Nanobody substitutions against a DUF1844 domain-containing protein

The binder covers a mostly helical surface on a DUF1844 domain-containing protein from unclassified Candidatus Bathyarchaeota. Two stretches of helix present leucine and isoleucine side chains there, alongside several acidic residues. Nothing here is measured in the lab: the structures and the effect of each substitution are all computed predictions.

Target sequence: MSKPDPPGNSPQSFDLTALDLDHLLGLFINILTAKAWQYMGLRLIPGKEEAEKDLVKAAAAIDSLSVMVDKLAPRLPEEDLAGLRAILTDLQINYARQS

Starting binder, a 123-residue nanobody: EVQLVESGGGVVQPGGSLRLSCAASGFTLFIRNNYWYRQAAGIERELIASINVFGEANYVDSVKGRFTISRDNSENTMYLQMNSLRAEDTGLYYCASRLAAGPDEGDDKYKYWGQGTLVTVSS

The predicted pose of the binder on its target:
């Protein structure tokens, strides 16, 4: 009797502190980008109807994102940095429109 | 220079296996969502597998259980392990990589494509 599933999903720790800092910052940047859209009411949280619009938290997410992009910037190829700064600009423009 | 380069395609018999590689240069895979597409003759290119920044994989039903997507961040390379290959798996296989930029997951902003690698499953 075999229970092979999930084979590629062996019980791995979700200890995020095991990740290299650059990788961890990349994850946080992706999370904060999604949260910023959600708090502006422009992206739905799964299972919800925009109950989470909160421009104070949107601003905090955008500000935190900006700092993290700056810290990761010296170790990114130029193409990545340009893309992340463009995303940040889009978030800032849309935030201003909601204010 | 920004490139995605696929390799590992070839001719294989039904039931066989292949492992495709997609190496990125000029940008990093670990901040992006990554994808494998395939295109059979006369058909539009279709998404078959994805792996997000968290390492979470998703597959279309026709390949689920047979194909496995993975990513090696230290090598800036992703892979597609294809097992139990069938004739209908014949086609060009493309990798793609995208920053999740817009308010929804389907935004194509900053999406890059490889040139494709040919997989032929025939007896």
């Amino acid at each position: 009797m075999s229970k092979p599933d999930p084979p590629g999903n062996s019980p791995q720790s979700f200890d995020l502190t095991a990740l290299d800092l650059d990788h961890l910052l990349g994850l946080f940047i992706n999370i904060l980008t999604a949260k910023a859209w959600q708090y502006m009411g422009l992206r739905l949280i799964p299972g919800k109807e925009e109950a989470e619009k909160d421009l104070v938290k949107a601003a905090a997410a955008i500000d935190s994102l900006s700092v993290m992009v700056d810290k990761l910037a010296p170790r990114l190829p130029e193409e990545d940095l340009a893309g992340l700064r463009a995303i940040l600009t889009d978030l800032q423009i849309n935030y201003a429109r909601q204010s | 220079e920004v490139q995605l380069v696929e390799s590992g395609g070839g001719v294989v018999q039904p039931g066989g296996s292949l492992r495709l590689s997609c190496a990125a240069s000029g940008f990093t895979l670990f901040i992006r969502n990554n994808y494998w597409y395939r295109q059979a003759a006369g058909i539009e290119r279709e998404l078959i597998a994805s792996i997000n920044v968290f390492g979470e994989a998703n597959y279309v039903d026709s390949v689920k259980g047979r194909f496995t997507i993975s990513r090696d961040n230290s090598e800036n390379t992703m892979y597609l392990q294809m097992n139990s290959l069938r004739a209908e798996d014949t086609g060009l296989y493309y990798c793609a990589s995208r920053l999740a930029a817009g308010p929804d997951e389907g935004d194509d902003k900053y999406k890059y494509w490889g040139q494709g690698t040919l997989v032929t499953v025939s007896s």

Numbering runs sequentially along each chain, with no antibody scheme. In the starting model, the binder's CDR1 loop lies against target Asp22, His23 and the region around Asp80. CDR2 covers target Leu27, Asn30 and Ile31, while CDR3 reaches from target Gly83 and Ile87 across to Trp37 and Arg43. Each trial modifies the best design so far, initially the starting binder, and only improvements are carried forward.

In trial 1, the Phe27→Trp/Pro103→Asp variant has a weaker predicted hold on the target. Binder Phe27 in CDR1 rests on target Glu79, whereas the larger tryptophan only grazes Pro77 and Asp80. In CDR3, aspartate gives up the proline's packing against target Trp37 and Leu42 for a faint contact with Arg43, and the whole binder shifts. Lost packing is a plausible cause, but either substitution could be responsible.

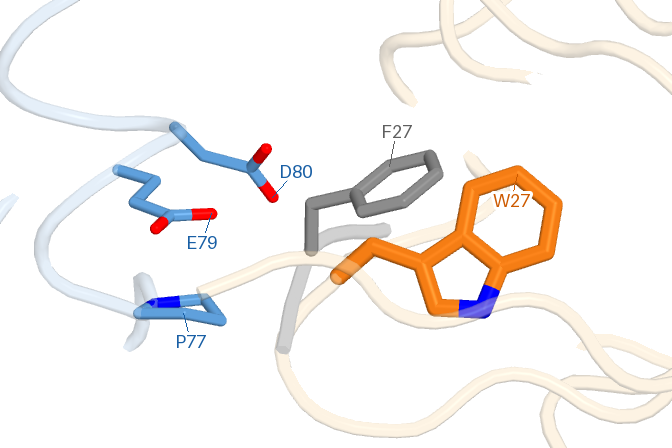
Phe27→Trp near target Pro77, Glu79 and Asp80, with the old side chain gray, the new one orange and target residues blue. The close-ups each come from a single predicted structure, whose polar contacts are dashed; only those that persist from model to model count as bonds in the text.

In models of the complex for trial 2, the Lys109→Arg variant binds about as favorably as the best design so far. Both positive side chains form a salt bridge from CDR3 to target Asp90, so the chemistry is conserved. Lysine stays.

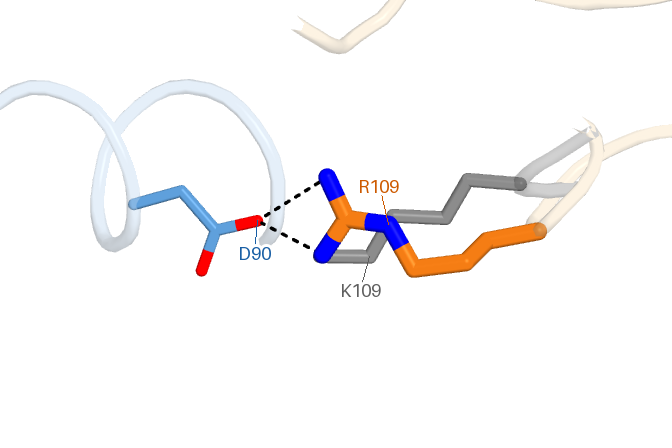
Lys109→Arg beside target Asp90.

Trial 3 makes the substitution Val53→Trp, and predicted binding is essentially unchanged. This CDR2 residue still covers target Leu27 and Asn30 and now reaches target Ile31, but its binder neighbor Phe54 loses that same contact. The extra bulk seems only to redistribute the packing, and valine is kept.

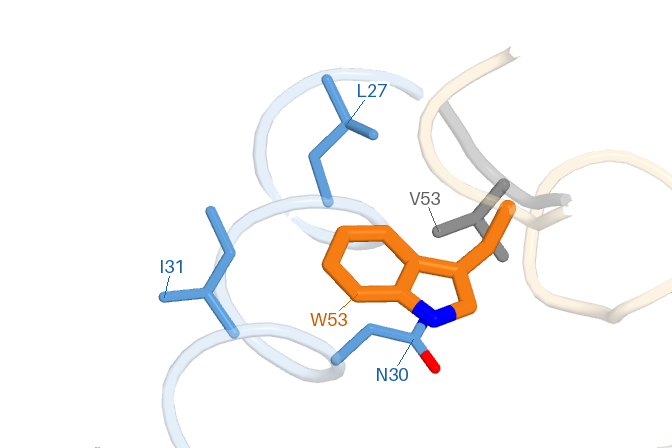
Val53→Trp with target Leu27, Asn30 and Ile31.

Compared with the best design so far, trial 4's Phe27→Ser/Leu99→Ser variant ranks far lower for predicted binding. Small polar serines replace the ring lying on target Glu79 and the CDR3 leucine lying on target Gly83 and Ile87. The model cannot place this binder reliably, so its contacts are unknown and the loss of nonpolar packing is only a likely explanation.

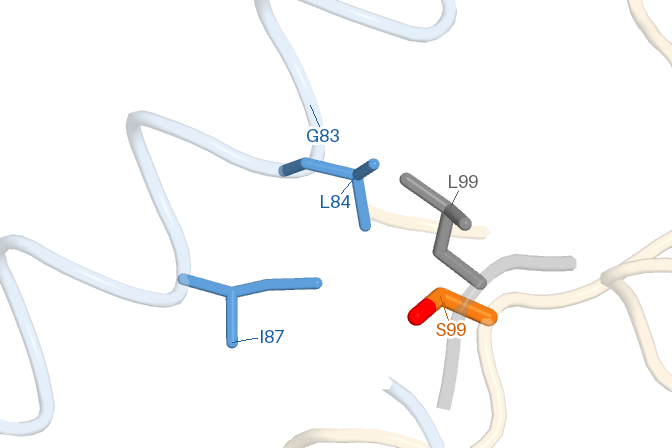
Leu99→Ser with target Gly83, Leu84 and Ile87.

For Leu99→Val/Tyr110→Val in trial 5, predicted affinity shows a large decline. Binder Val99 hardly reaches target Ile87, and Val110 has no stable partner where the tyrosine lay against target Ala86 and Ile87. Valine is hydrophobic but short, which suggests that CDR3 needs more reach at one or both positions to cover this helix.

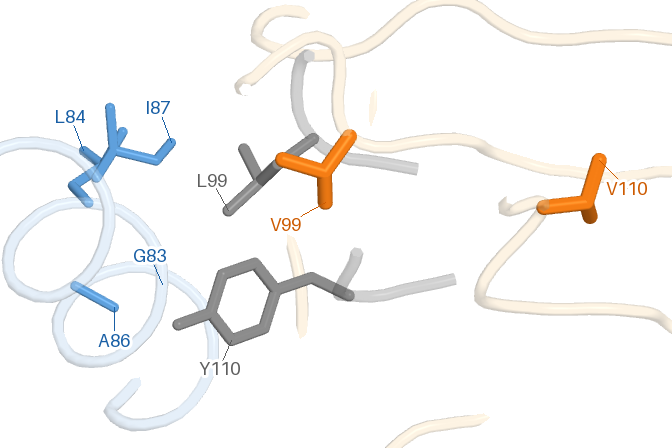
Leu99→Val/Tyr110→Val with target Gly83, Leu84, Ala86 and Ile87.

With Ile31→Trp in trial 6, modelled binding is diminished. The binder's isoleucine sits against target Asp80 and Leu84. Tryptophan keeps the backbone hydrogen bond to target Asn30 but lies against target Gly26, Leu72 and Leu76 instead. CDR3 also adjusts, gaining hydrogen bonds while its Ala101 leaves target Ile87. The ring may be too bulky for the spot that isoleucine fills.

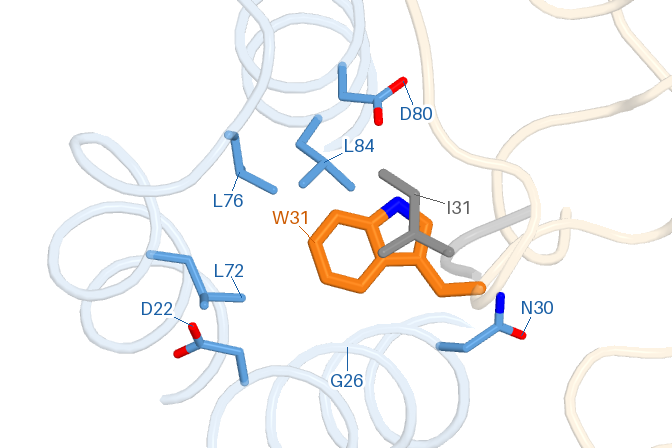
Binder Ile31→Trp among target Gly26, Asn30, Leu72, Leu76, Asp80 and Leu84.

In trial 7, the Thr28→Arg variant has a stronger predicted hold and becomes the best design so far. Arginine keeps this CDR1 position's contact with target Pro77 and its backbone hydrogen bond to Asp80, though the threonine's side-chain bond to Asp80 goes. Binder Phe30 gains contact with target Leu76. That packing may help, as may a positive charge near target Glu79 and Asp80, although no new salt bridge appears.

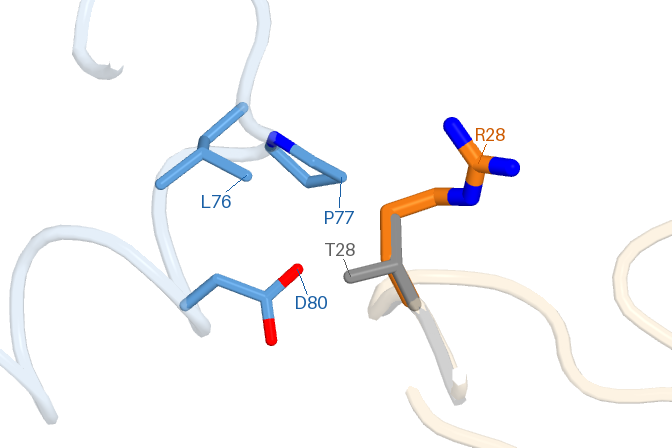
Thr28→Arg with target Leu76, Pro77 and Asp80.

Modelled in the complex, trial 8's Arg28→Glu/Glu105→Pro variant binds less favorably than the best design so far. Binder Glu28 makes the same contacts as arginine but brings a negative charge toward target Asp80. In CDR3, proline removes the salt bridge from Glu105 to target Arg43. Both electrostatic changes could hurt, and this trial does not separate them.

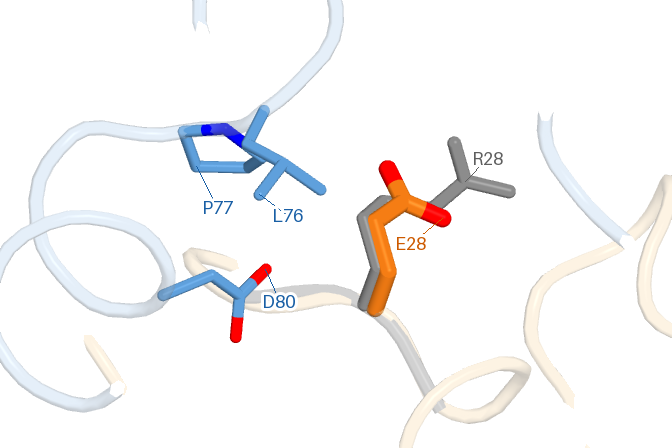
Arg28→Glu with target Leu76, Pro77 and Asp80.

Trial 9 introduces Phe30→Tyr/Tyr110→Arg, and the computed outcome is no real change in binding. Binder Tyr30 stays on target Asp22 and His23 but leaves Leu76, while Arg110 keeps target Gly83 but leaves Ala86. A hydrogen bond gained between binder Asn73 and target His23 may offset these losses. Neither substitution is kept.

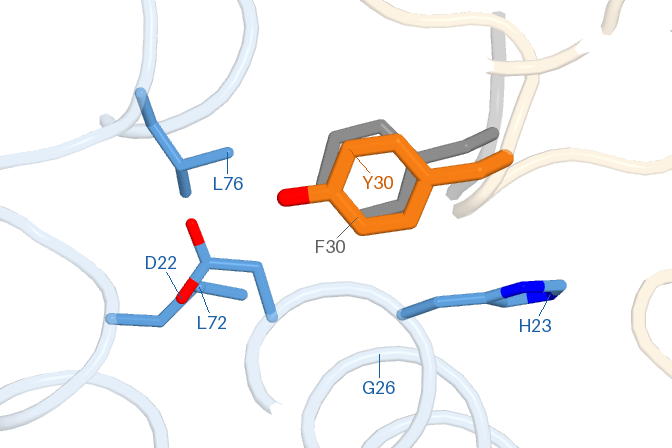
Phe30→Tyr with target Asp22, His23, Gly26, Leu72 and Leu76.

Set against the best design so far, the Leu99→Tyr variant of trial 10 ranks far lower for predicted binding. Tyrosine covers target Gly83, Leu84 and Ile87 as leucine does, and adds hydrogen bonds to Asp80. More hydrogen bonds appear elsewhere in CDR3, while binder Phe30 loses target Leu76. These contacts do not explain so large a drop, though a long ring with a polar tip may fit poorly in a space suited to leucine.

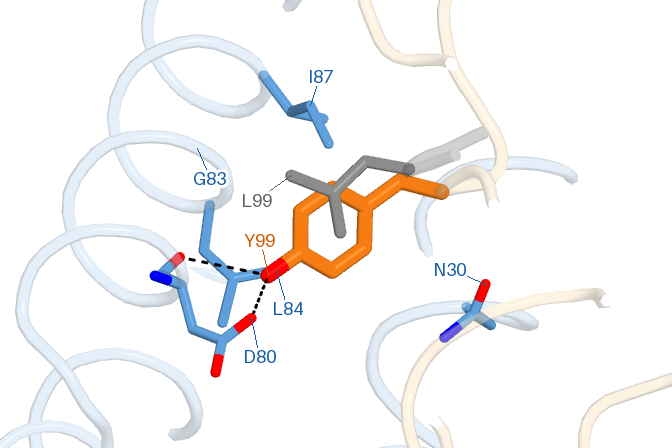
Leu99→Tyr with target Asn30, Asp80, Gly83, Leu84 and Ile87.

For Glu56→Ile/Gly102→Ala in trial 11, expected affinity improves, and both substitutions are carried forward. Binder position 56 in CDR2 makes no lasting target contact before or after. Position 102 moves from brushing target Trp37 and Arg43 to brushing Ile87. Around it, binder Ala101 trades target Trp37 and Ile87 for Thr33, and binder Pro103 also leaves Trp37. The contacts give no clear reason for the gain. Alanine might stiffen CDR3, or removing a negative charge might suit an acidic target.

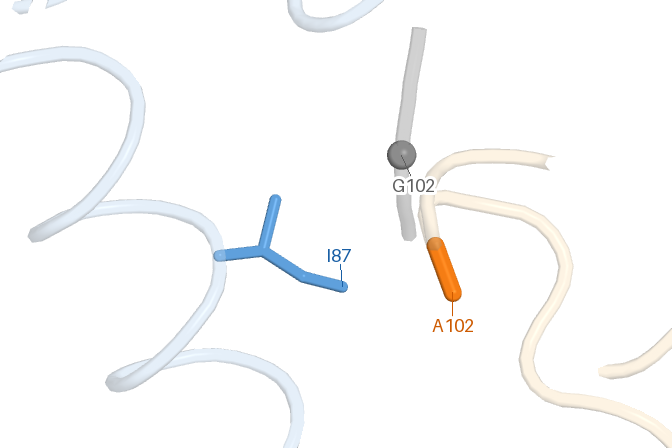
Gly102→Ala near target Ile87, with the old binder laid onto the new pose.

With Leu99→Ile/Ala100→Glu in trial 12, modelled binding is greatly diminished. Binder Ile99 retains target Gly83 and Ile87 but misses Leu84, and Glu100 only skims target Asn30 and Arg43. The binder shifts, and its Phe30 loses target Leu72. Isoleucine's different branching could spoil the fit, although the added charge next door could also be to blame.

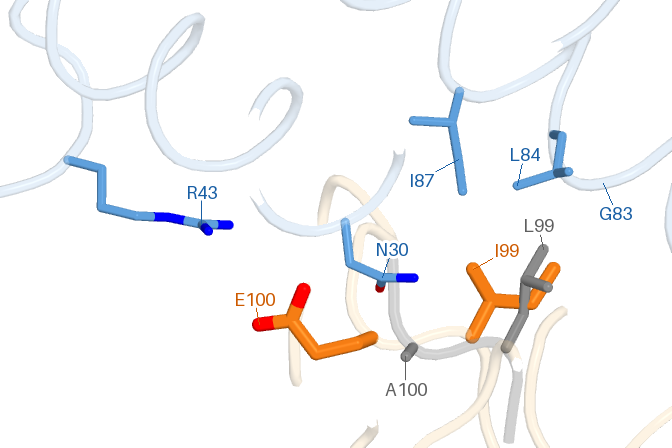
Leu99→Ile/Ala100→Glu with target Asn30, Arg43, Gly83, Leu84 and Ile87.

In trial 13, the Pro103→Arg variant's predicted hold on the target is about the same. The binder's proline has no steady partner at this stage, whereas arginine lies against target Trp37 and hydrogen bonds to the backbone of Leu42. The cost of ordering a long, flexible side chain may cancel these gains. Proline stays.

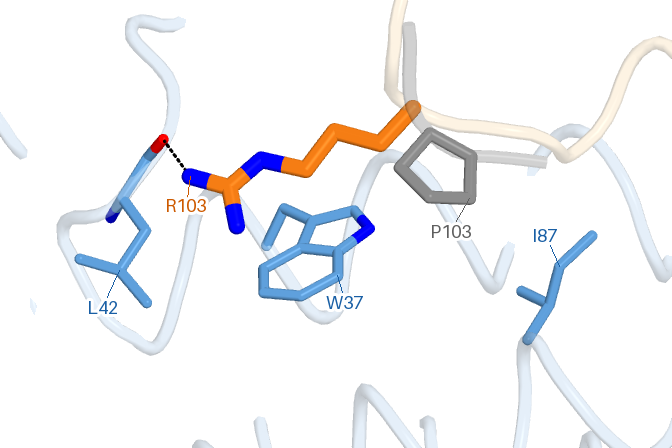
Pro103→Arg with target Trp37, Leu42 and Ile87.

In the modelled complex for trial 14, the Asn58→Asp variant binds about as favorably as the best design so far. Neither side chain at this CDR2 position engages the target consistently, which fits the neutral result. Asparagine is retained.

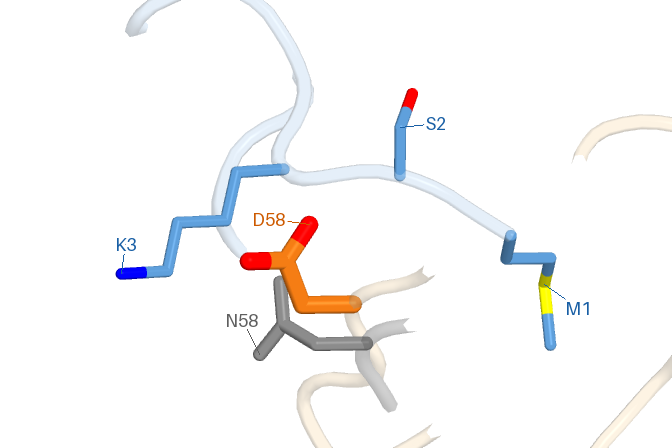
Asn58→Asp with target Met1, Ser2 and Lys3.

Trial 15 makes the substitution Phe54→Ile, and predicted binding declines. The binder's phenylalanine spans target Leu27 and Ile31, but isoleucine reaches only Leu27. Binder Val53 also loses target Asn30, and binder Phe30 loses target Leu72. The broad ring appears to cover this nonpolar patch better than a smaller branched chain.

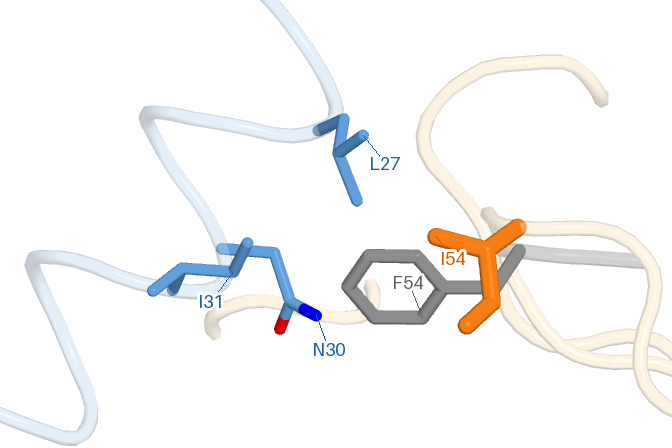
Phe54→Ile with target Leu27, Asn30 and Ile31.

Compared with the best design so far, trial 16's Arg28→Thr variant ranks lower for predicted binding. Restoring threonine brings back its side-chain hydrogen bond to target Asp80, and binder Ile31 regains target Leu84, so the contacts alone do not explain the decline. The result agrees with trial 7 and supports the inference that positive charge is worth more here than that hydrogen bond.

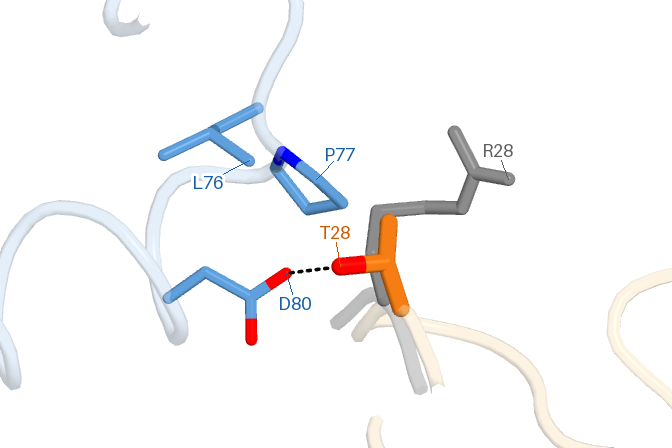
Arg28→Thr with target Leu76, Pro77 and Asp80.

For Gly26→Pro/Leu99→Val in trial 17, computed affinity falls sharply. Binder Pro26 settles against target Glu79, which the glycine only brushed, but binder Tyr112 loses its hydrogen bond and packing there. Val99 keeps target Ile87 while losing Gly83 and Leu84. The shortened side chain is a likely cause given the earlier results at position 99, though the proline may contribute.

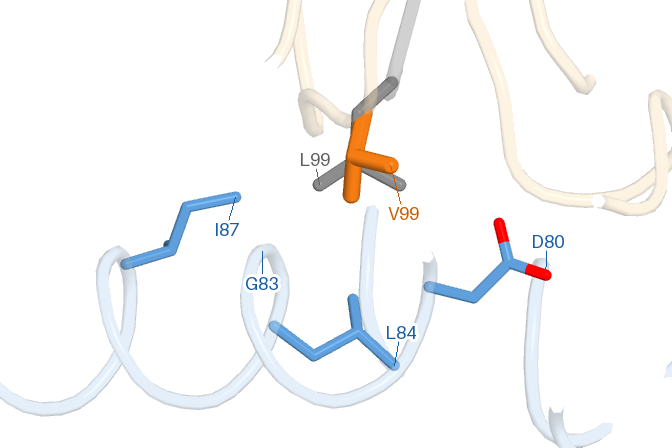
Leu99→Val with target Asp80, Gly83, Leu84 and Ile87.

With Ile31→Leu/Asn34→Leu in trial 18, predicted binding is enhanced, and both CDR1 substitutions are carried forward. Where the binder's isoleucine rested only on target Asp80, Leu31 also reaches Leu76 and Leu84. Binder position 34 has no stable target contact in either form. A closer hydrophobic fit at position 31 is the visible explanation, but an indirect effect of Leu34 cannot be excluded.

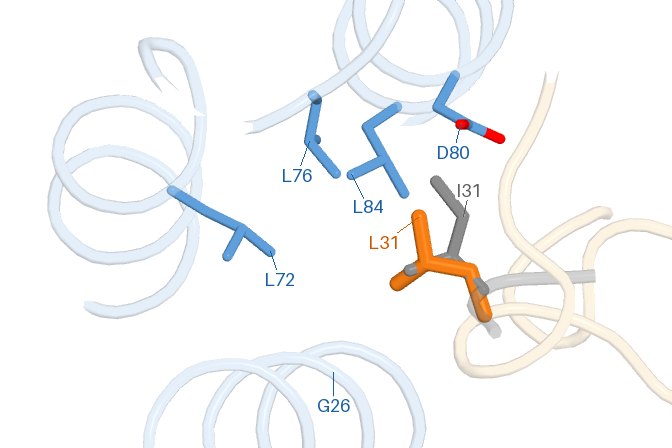
Binder Ile31→Leu among target Gly26, Leu72, Leu76, Asp80 and Leu84.

In trial 19, the Phe30→Tyr variant's predicted hold is essentially unchanged. The ring remains on target Asp22 and His23 but leaves target Gly26 and Leu76, and binder Leu31 loses target Leu84. As in trial 9, the position seems to tolerate an added hydroxyl despite some lost packing. Phenylalanine stays.

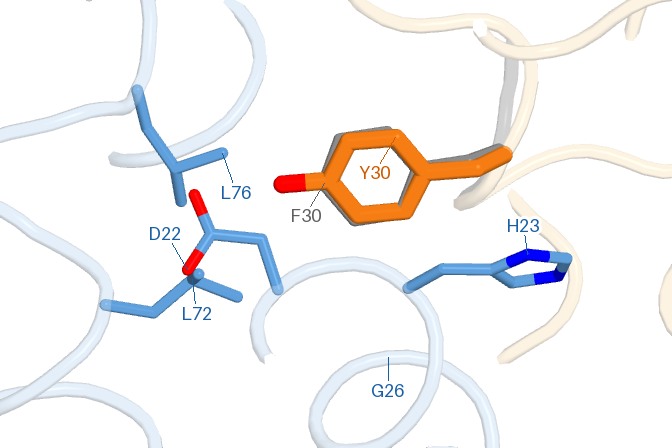
Phe30→Tyr beside target Asp22, His23, Gly26, Leu72 and Leu76.

The best design overall comes from trial 18 and carries Thr28→Arg/Ile31→Leu/Asn34→Leu/Glu56→Ile/Gly102→Ala. Its predicted binding is far better than that of the starting binder, and its interface is modelled with confidence.

Final sequence: EVQLVESGGGVVQPGGSLRLSCAASGFRLFLRNLYWYRQAAGIERELIASINVFGIANYVDSVKGRFTISRDNSENTMYLQMNSLRAEDTGLYYCASRLAAAPDEGDDKYKYWGQGTLVTVSS

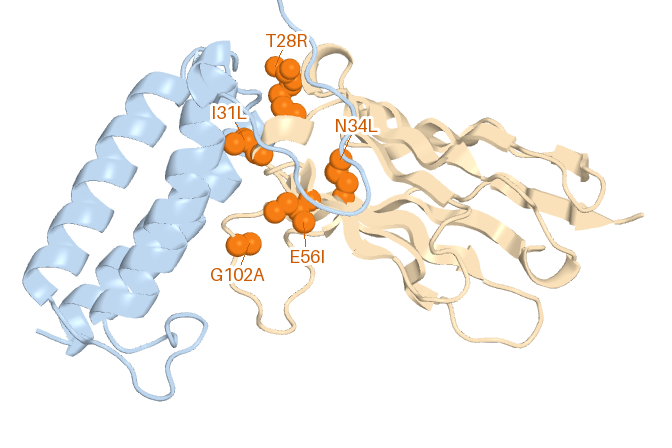
The whole final complex, with the target pale blue, the binder pale orange and side chains that differ from the start as orange spheres.

Against this target, the predictions most strongly favor leucine at binder position 99, lying on target Gly83, Leu84 and Ile87. Every variant that replaces it fares far worse, although only tyrosine is tested alone. They also favor phenylalanine at binder position 54, over target Leu27 and Ile31, and a medium-sized aliphatic residue at position 31, where leucine does best in company with Leu34. Either phenylalanine or tyrosine serves at binder position 30, against target Asp22 and His23.

Near the target's acidic Glu79 and Asp80, the predictions prefer arginine to threonine at binder position 28. The final model also keeps a salt bridge from binder Arg32 to Asp80 and places binder Val2, Phe27 and Tyr112 around Glu79, though none of these is tested in isolation. Binder Ile56 and Ala102 are favored as a pair despite having little direct contact.

The predictions argue against tryptophan at binder position 31, isoleucine at 54 and any of the tested departures from Leu99. Less certainly, they disfavor negative charge at 28 and replacing Phe27. They also give little reason to pursue extra contacts for their own sake, since larger side chains at binder positions 53 and 103 touch more of the target with no gain in predicted binding.